Interface edits in a minibinder designed against a HicB-like antitoxin

The target, a HicB-like antitoxin domain-containing protein from Massilia arenae, has the sequence: MRMLTGIDFIADTRRHNMELPIALHKDENSIYGVTVPDLPGCYSSGHSIDDAIENARAAIYQHCDVLARDGKTVQINASSIQDLLVDEEYASAIWAVVSIDTSKFEGR

The 73-residue starting binder has the sequence: SKREKKRELKKLLDELQEAVDEGDVERVKKILREYKKLAREYDAKLPGFGGIDPEDPDAVRFLIKRLRKDLEQ

Here is the predicted structure of the unmutated complex.
Amino acid sequence: MRMLTGIDFIADTRRHNMELPIALHKDENSIYGVTVPDLPGCYSSGHSIDDAIENARAAIYQHCDVLARDGKTVQINASSIQDLLVDEEYASAIWAVVSIDTSKFEGR
Amino acid sequence: SKREKKRELKKLLDELQEAVDEGDVERVKKILREYKKLAREYDAKLPGFGGIDPEDPDAVRFLIKRLRKDLEQ
């Protein structure tokens, strides 16, 4: 076998999709606040459920992008919604699952 | 010190509450930028509030509640 010389070839053959739970909280105000249990400190909001979900996806990417720029390994372990339901913080939460492309945090 | 940074972050949240109650959107934006910078020095997990509209007082109030909780752990 001979390797090609004089050409640097970077092949990104990995695509990693991960599904993350997000919790939507509707208080006495008219807004849906979003927390991401597996990314503490990642927050978003929206005036509709659809907007809150879209804003949460953007917030997750920004959160992970900042971690990656700081040279940290971005490692996310998706929690089970079933396990989270025992926590009173989520007693009235609306749950959604968002798909995140984790390959965006590599090689930027 | 970490204890001093935590106190500064709590002070910023009090100022943020005042700014949002006064409807001072420019001061809200300034305090959020200051909070983000100082939080990076305090904790490796950066607050991610790109999904929070600083012009929406209900969104900012939600954020304040969560950031206060984060500092108490």

The site includes a target strand around Tyr43, which pairs with a short binder strand, and a target helix bearing Ala58, Ala59, Gln62, His63 and Val66. The binder's third helix lies against the target's sheet. All structures and binding outcomes here are computed, not measured. Each candidate is built on and compared with the best design so far, and every edited residue belongs to the binder.

The first candidate combines Leu46→Val and Gly48→Thr. Leu46, in a loop, rests on the target's Val66 and makes a backbone hydrogen bond to its His63, while Gly48, in the strand, pairs with the target's Gly41 and Tyr43. The modelled interaction gets stronger, and both edits are kept. Val46 only grazes the target, but Thr48 preserves the pairing, hydrogen-bonds to His63 and lies against His63 and Val66. Threonine suits strands and offers both a hydroxyl and a methyl group, making it the likelier contributor, though the edits are not separated.

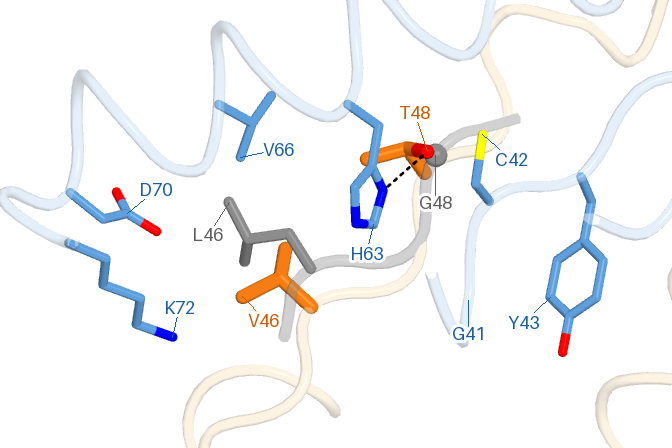
Gly48→Thr and Leu46→Val near target Gly41, Tyr43, His63 and Val66, with old side chains gray, new ones orange and target residues blue. Throughout, dashed lines are the polar contacts of just the one model drawn; the text follows the consensus of the predictions, so the two can differ.

Next, Asp70→Gln alters a third-helix residue that hydrogen-bonds to the target's Tyr43. Predicted binding is about the same, and Asp70 stays. Glutamine makes that bond too, suggesting that it needs no negative charge. The binder's Lys69 loses a salt bridge to the target's Glu89 at no evident cost.

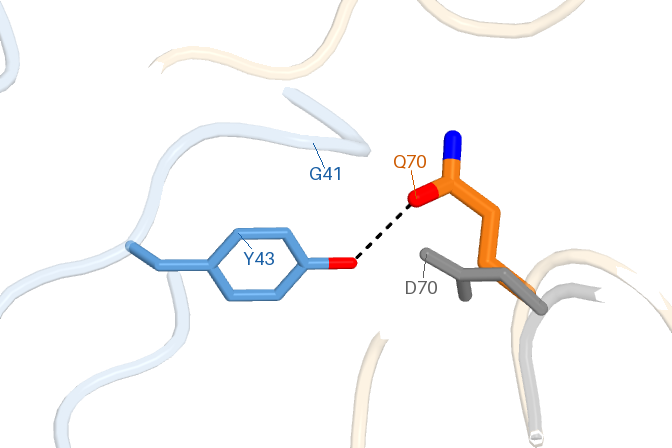
Asp70→Gln beside target Gly41 and Tyr43.

Glu41→Ala and Val46→Pro come together. Glu41, in the second helix, has no lasting contact with the target, and Val46 brushes target residues including Val66, Asp70 and Lys72. This candidate is expected to be a stronger binder and becomes the best design so far. Ala41 also stays clear of the target and Pro46 merely skims its His63, so contacts do not explain the gain. Proline may stiffen the loop leading into the strand, or alanine may favor the helix.

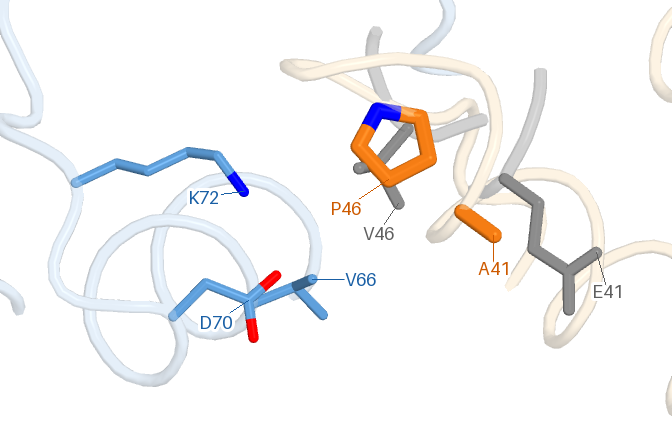
Val46→Pro and Glu41→Ala with target Val66, Asp70 and Lys72.

The following candidate carries Ala44→Leu and Ala59→Glu. The loop backbone at Ala44 hydrogen-bonds to the target's Lys72, and Ala59, in the third helix, lightly touches the target's Ile31 and Ser45. The modelled interaction weakens, and neither edit is retained. Glu59 gains a hydrogen bond and close contact with Ser45, while Leu44 loses the bond to Lys72. That loss, or the cost of fitting a charged group into a tight space, could be responsible.

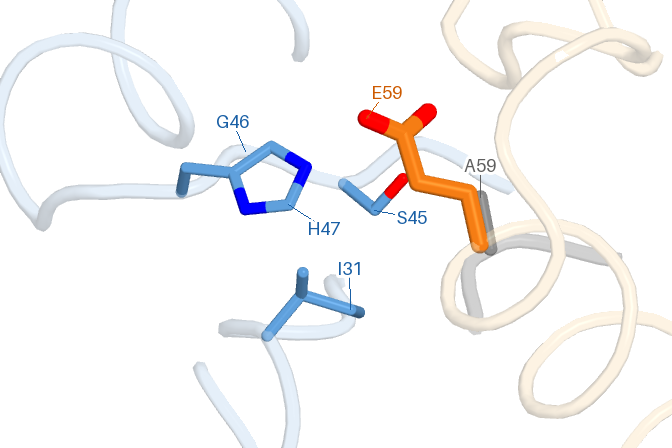
Ala59→Glu near target Ile31, Ser45 and His47.

Leu67→Met and Lys69→Asn both alter the third helix, where Leu67 sits against the target's Tyr43 and Lys69 just reaches its Glu89. A weaker binder is expected, so both are dropped. Met67 still meets Tyr43, but Asn69 makes no persistent contact, and the binder's Thr48 loses its backbone bond to Tyr43. Methionine's flexibility or asparagine's poor fit to helices may contribute.

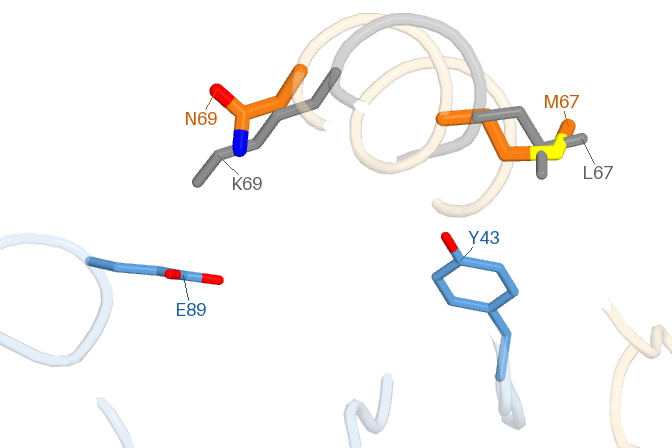
Leu67→Met and Lys69→Asn with target Tyr43 and Glu89.

Another candidate pairs Thr48→Gly with Arg66→Lys. Thr48 links the strand to the target's His63 and Val66. Arg66, in the third helix, lies across the target's His25, Thr35 and Tyr43, with a hydrogen bond to His25 and a salt bridge to Glu89. The modelled interaction gets weaker, and the pair is discarded. Gly48 keeps the backbone pairing but loses the helix contacts, and Lys66 keeps the salt bridge but loses His25. The binder's Pro47 also leaves Tyr43, and its Lys65 loses a salt bridge to the target's Asp27. Either edit could account for the decline.

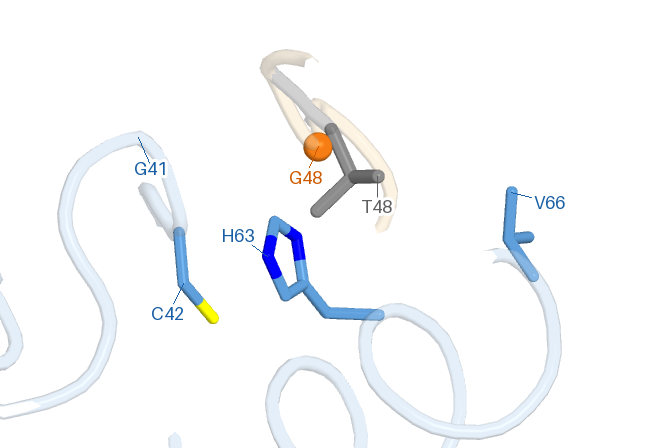
Thr48→Gly near target Gly41, His63 and Val66.

Arg40→Trp replaces a second-helix residue that forms a salt bridge with the target's Asp70. Expected binding hardly moves, and arginine remains. Trp40 leans on the target's Val66 instead, so a nonpolar contact may offset the lost charge pair, or neither may matter much.

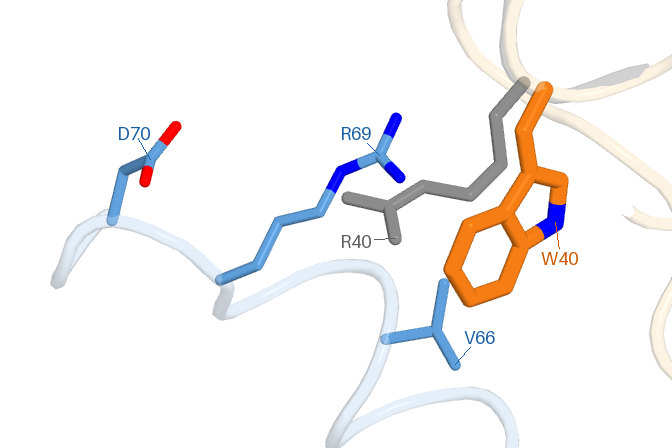
Arg40→Trp with target Val66, Arg69 and Asp70.

Ala44→Arg tests the loop residue whose backbone bonds to the target's Lys72. The modelled interaction is essentially unchanged, and the edit is not adopted. Arg44 makes the same backbone bond, and its long side chain adds no contact.

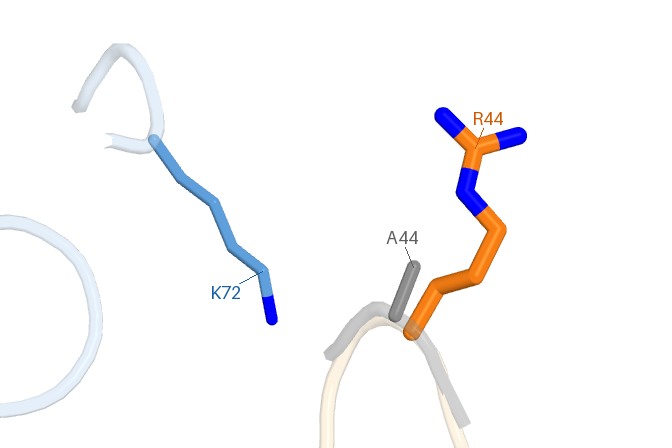
Ala44→Arg beside target Lys72.

Phe49→Leu and Gly51→Lys are made together. Phe49, in the strand, has only glancing contact with the target's Tyr43 and Gln62, and Gly51, just past the strand, pairs with the backbone of its Ser45. This candidate is expected to be a weaker binder and is set aside. Lys51 keeps the pairing and reaches the target's Ser44, Ala58 and Ala59, but Leu49 loses touch with the target and Thr48 leaves its Val66. The loop may need glycine's freedom, or the aromatic ring may support the strand.

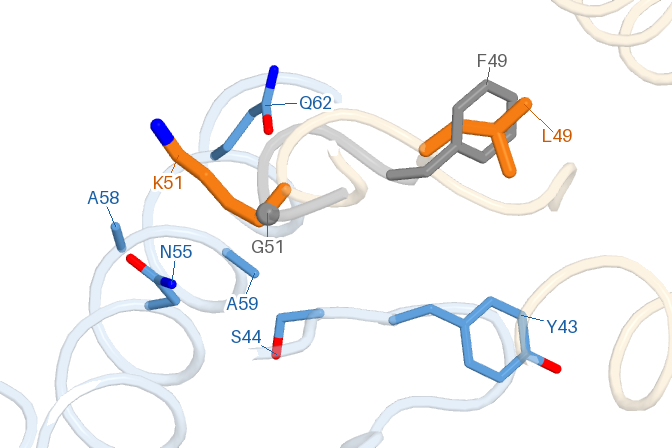
Gly51→Lys and Phe49→Leu near target Tyr43, Ser44, Ala58 and Ala59.

In the next candidate, Arg40→Asn accompanies Leu63→Arg. Arg40 pairs with the target's Asp70, and Leu63, in the third helix, presses on its Tyr43. Binding weakens in the model, and the earlier residues stay. Neither replacement holds a target contact. The backbone bonds also rearrange: the binder's Gly50 gains the target's Tyr43 and Ser44, while Gly51 loses Ser45. Since tryptophan at position 40 gives up the salt bridge without penalty, the likelier cause is a charge replacing leucine beside the tyrosine ring.

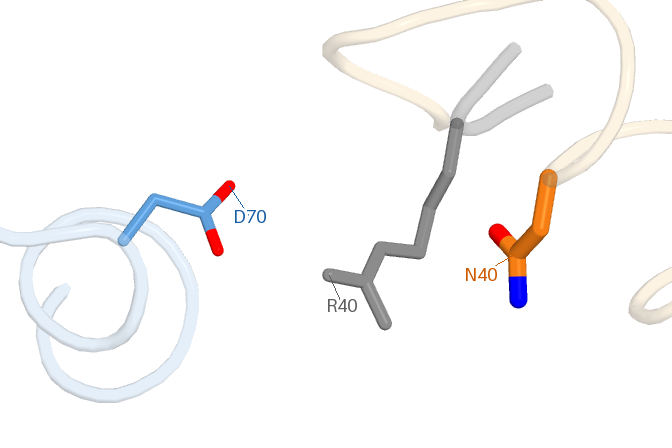
Arg40→Asn with target Asp70.

Pro47→Val changes the loop residue just before the strand, which contacts the target's Gly41 and Tyr43. The candidate is expected to bind about as well, and proline stays. Val47 touches only Gly41, and Thr48 loses its backbone bond to Tyr43, while the binder's Pro46 and Phe49 gain contacts with the target's Leu67 and Tyr43, respectively. These shifts may cancel.

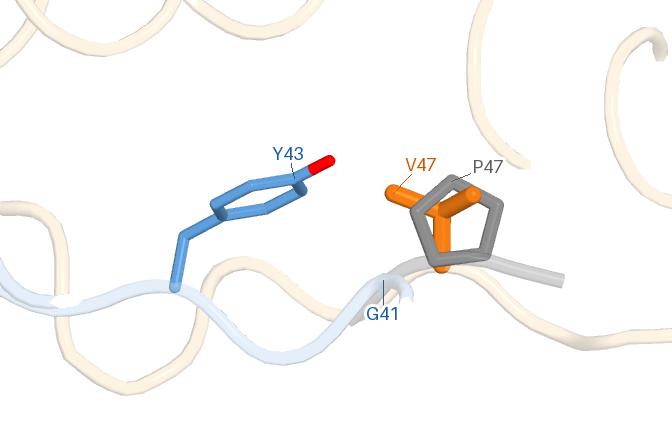
Pro47→Val beside target Gly41 and Tyr43.

Gly50→Lys adds a side chain at a strand position whose backbone hydrogen-bonds to the target's Gln62. The modelled interaction holds level, and the edit is not carried forward. Lys50 keeps that bond and lies along the target's Ala58 and Gln62. There is evidently room here, though a long, flexible side chain seems to gain little from it.

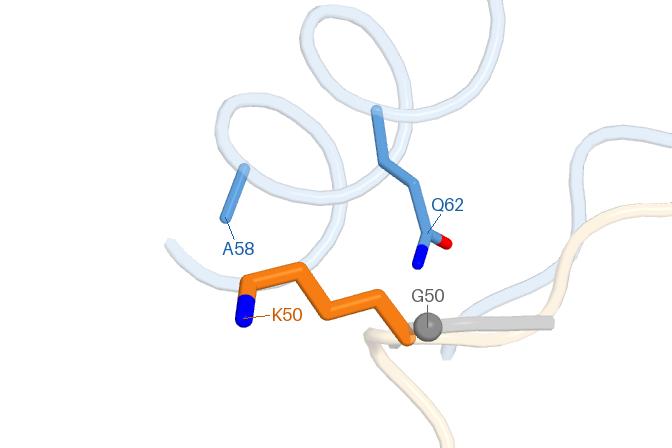
Gly50→Lys with target Ala58 and Gln62.

Ala59→Val enlarges the third-helix residue that skims the target's Ile31 and Ser45. The result is a weaker predicted binder, so alanine is retained. Val59 meets both residues more fully and Gly51 gains a bond to Ser45, but Pro47 and Thr48 lose their contact and backbone bond, respectively, with the target's Tyr43. Extra bulk may nudge the binder out of place, which would also fit the glutamate variant.

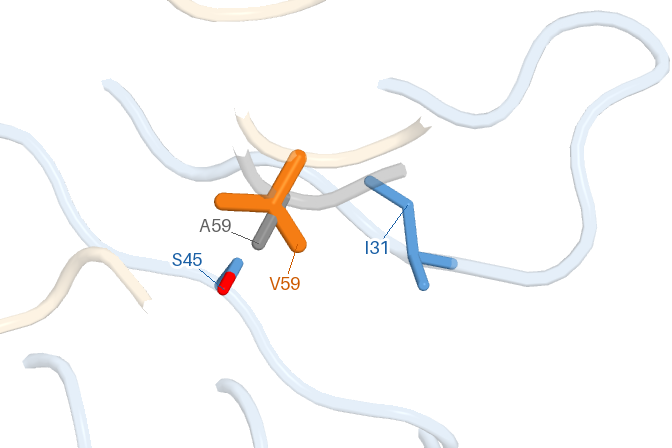
Ala59→Val beside target Ile31 and Ser45.

Gly50→Val revisits the strand glycine bonded to the target's Gln62. The modelled interaction gets stronger, making this the best design so far. Val50 pairs with the backbones of the target's Tyr43 and Ser45 and nestles against its Ala58, Ala59 and Gln62. The binder's Phe49 now meets Tyr43 and its Asp58 bonds to the target's Ser30, although the Arg40 salt bridge and the Pro47–Tyr43 and Thr48–Val66 contacts lapse. Compact, branched valine probably steadies the strand and fills the space beside the two alanines in a way lysine does not.

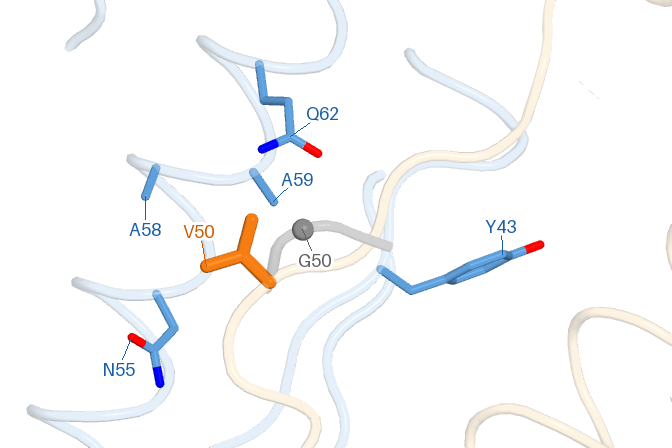
Gly50→Val among target Tyr43, Ala58, Ala59 and Gln62.

Arg40→Tyr is then combined with Thr48→Ser. Arg40 now only brushes the target's Val66, while Thr48 pairs with the target strand, contacts its Gln62 and His63, and hydrogen-bonds to His63. A much weaker binder is expected, and both edits are rejected. Tyr40 gains a hydrogen bond to the target's Asp70. Ser48 keeps its pairing and still touches His63, but loses that hydrogen bond and the Gln62 contact, and Val50 loses its backbone bond to Tyr43. Position 40 tolerated tryptophan earlier, so suspicion falls on the missing threonine methyl group.

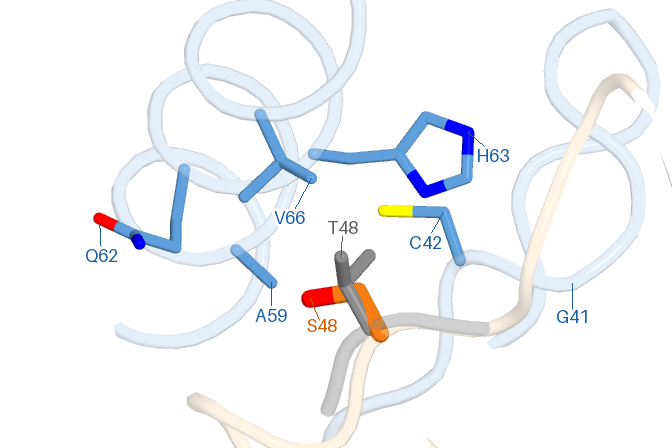
Thr48→Ser near target Gln62, His63 and Val66.

Thr48→Gly and Val50→Ile alter the two strand residues that pair with the target's strand and touch its helix. The modelled interaction gets far weaker, and neither is kept. Gly48 retains only the bond to the target's Gly41, and Ile50 only the contact with its Gln62, so both lose their pairing with Tyr43. Glycine may loosen the strand, and isoleucine may be too large for the space valine fills, but their shares are unknown.

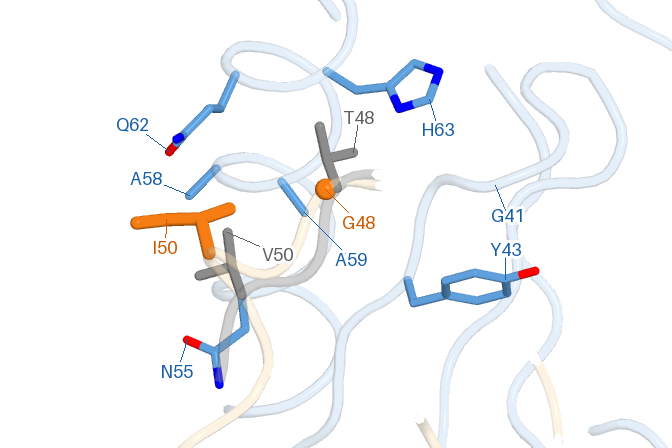
Thr48→Gly and Val50→Ile with target Gly41, Tyr43, Gln62 and His63.

The best design overall carries Glu41→Ala, Leu46→Pro, Gly48→Thr and Gly50→Val. It is expected to be a far stronger binder than the start, and its interface is confidently predicted. Its sequence is: SKREKKRELKKLLDELQEAVDEGDVERVKKILREYKKLARAYDAKPPTFVGIDPEDPDAVRFLIKRLRKDLEQ

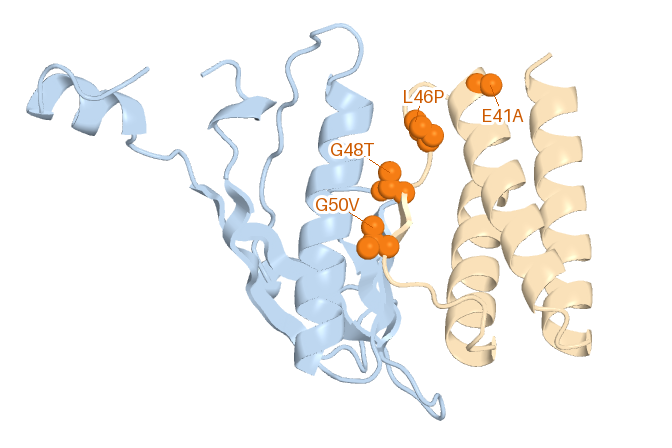
The final complex, with the target pale blue, the binder pale orange and side chains that differ from the start as orange spheres.

The predictions favor a binder strand that pairs with the target's Gly41, Tyr43 and Ser45 while presenting small, branched side chains to the target's helix. Valine at binder position 50 has the most direct support. Threonine at 48, with its hydrogen bond to His63, is backed by every candidate that removes it, though always alongside another edit. Around the target's Tyr43, the favored design keeps nonpolar Phe49, Leu63 and Leu67, a hydrogen-bonding residue at 70, and Arg66, which also reaches the target's Glu89. Proline at 46 and glycine at 51 flank the strand, while positions 40, 44 and 47 tolerate some change. The predictions argue against added bulk at binder position 59 and, from paired edits only, against shrinking Thr48, enlarging Val50 or placing a charge at 63. New contacts tend not to help when the strand pairing slips.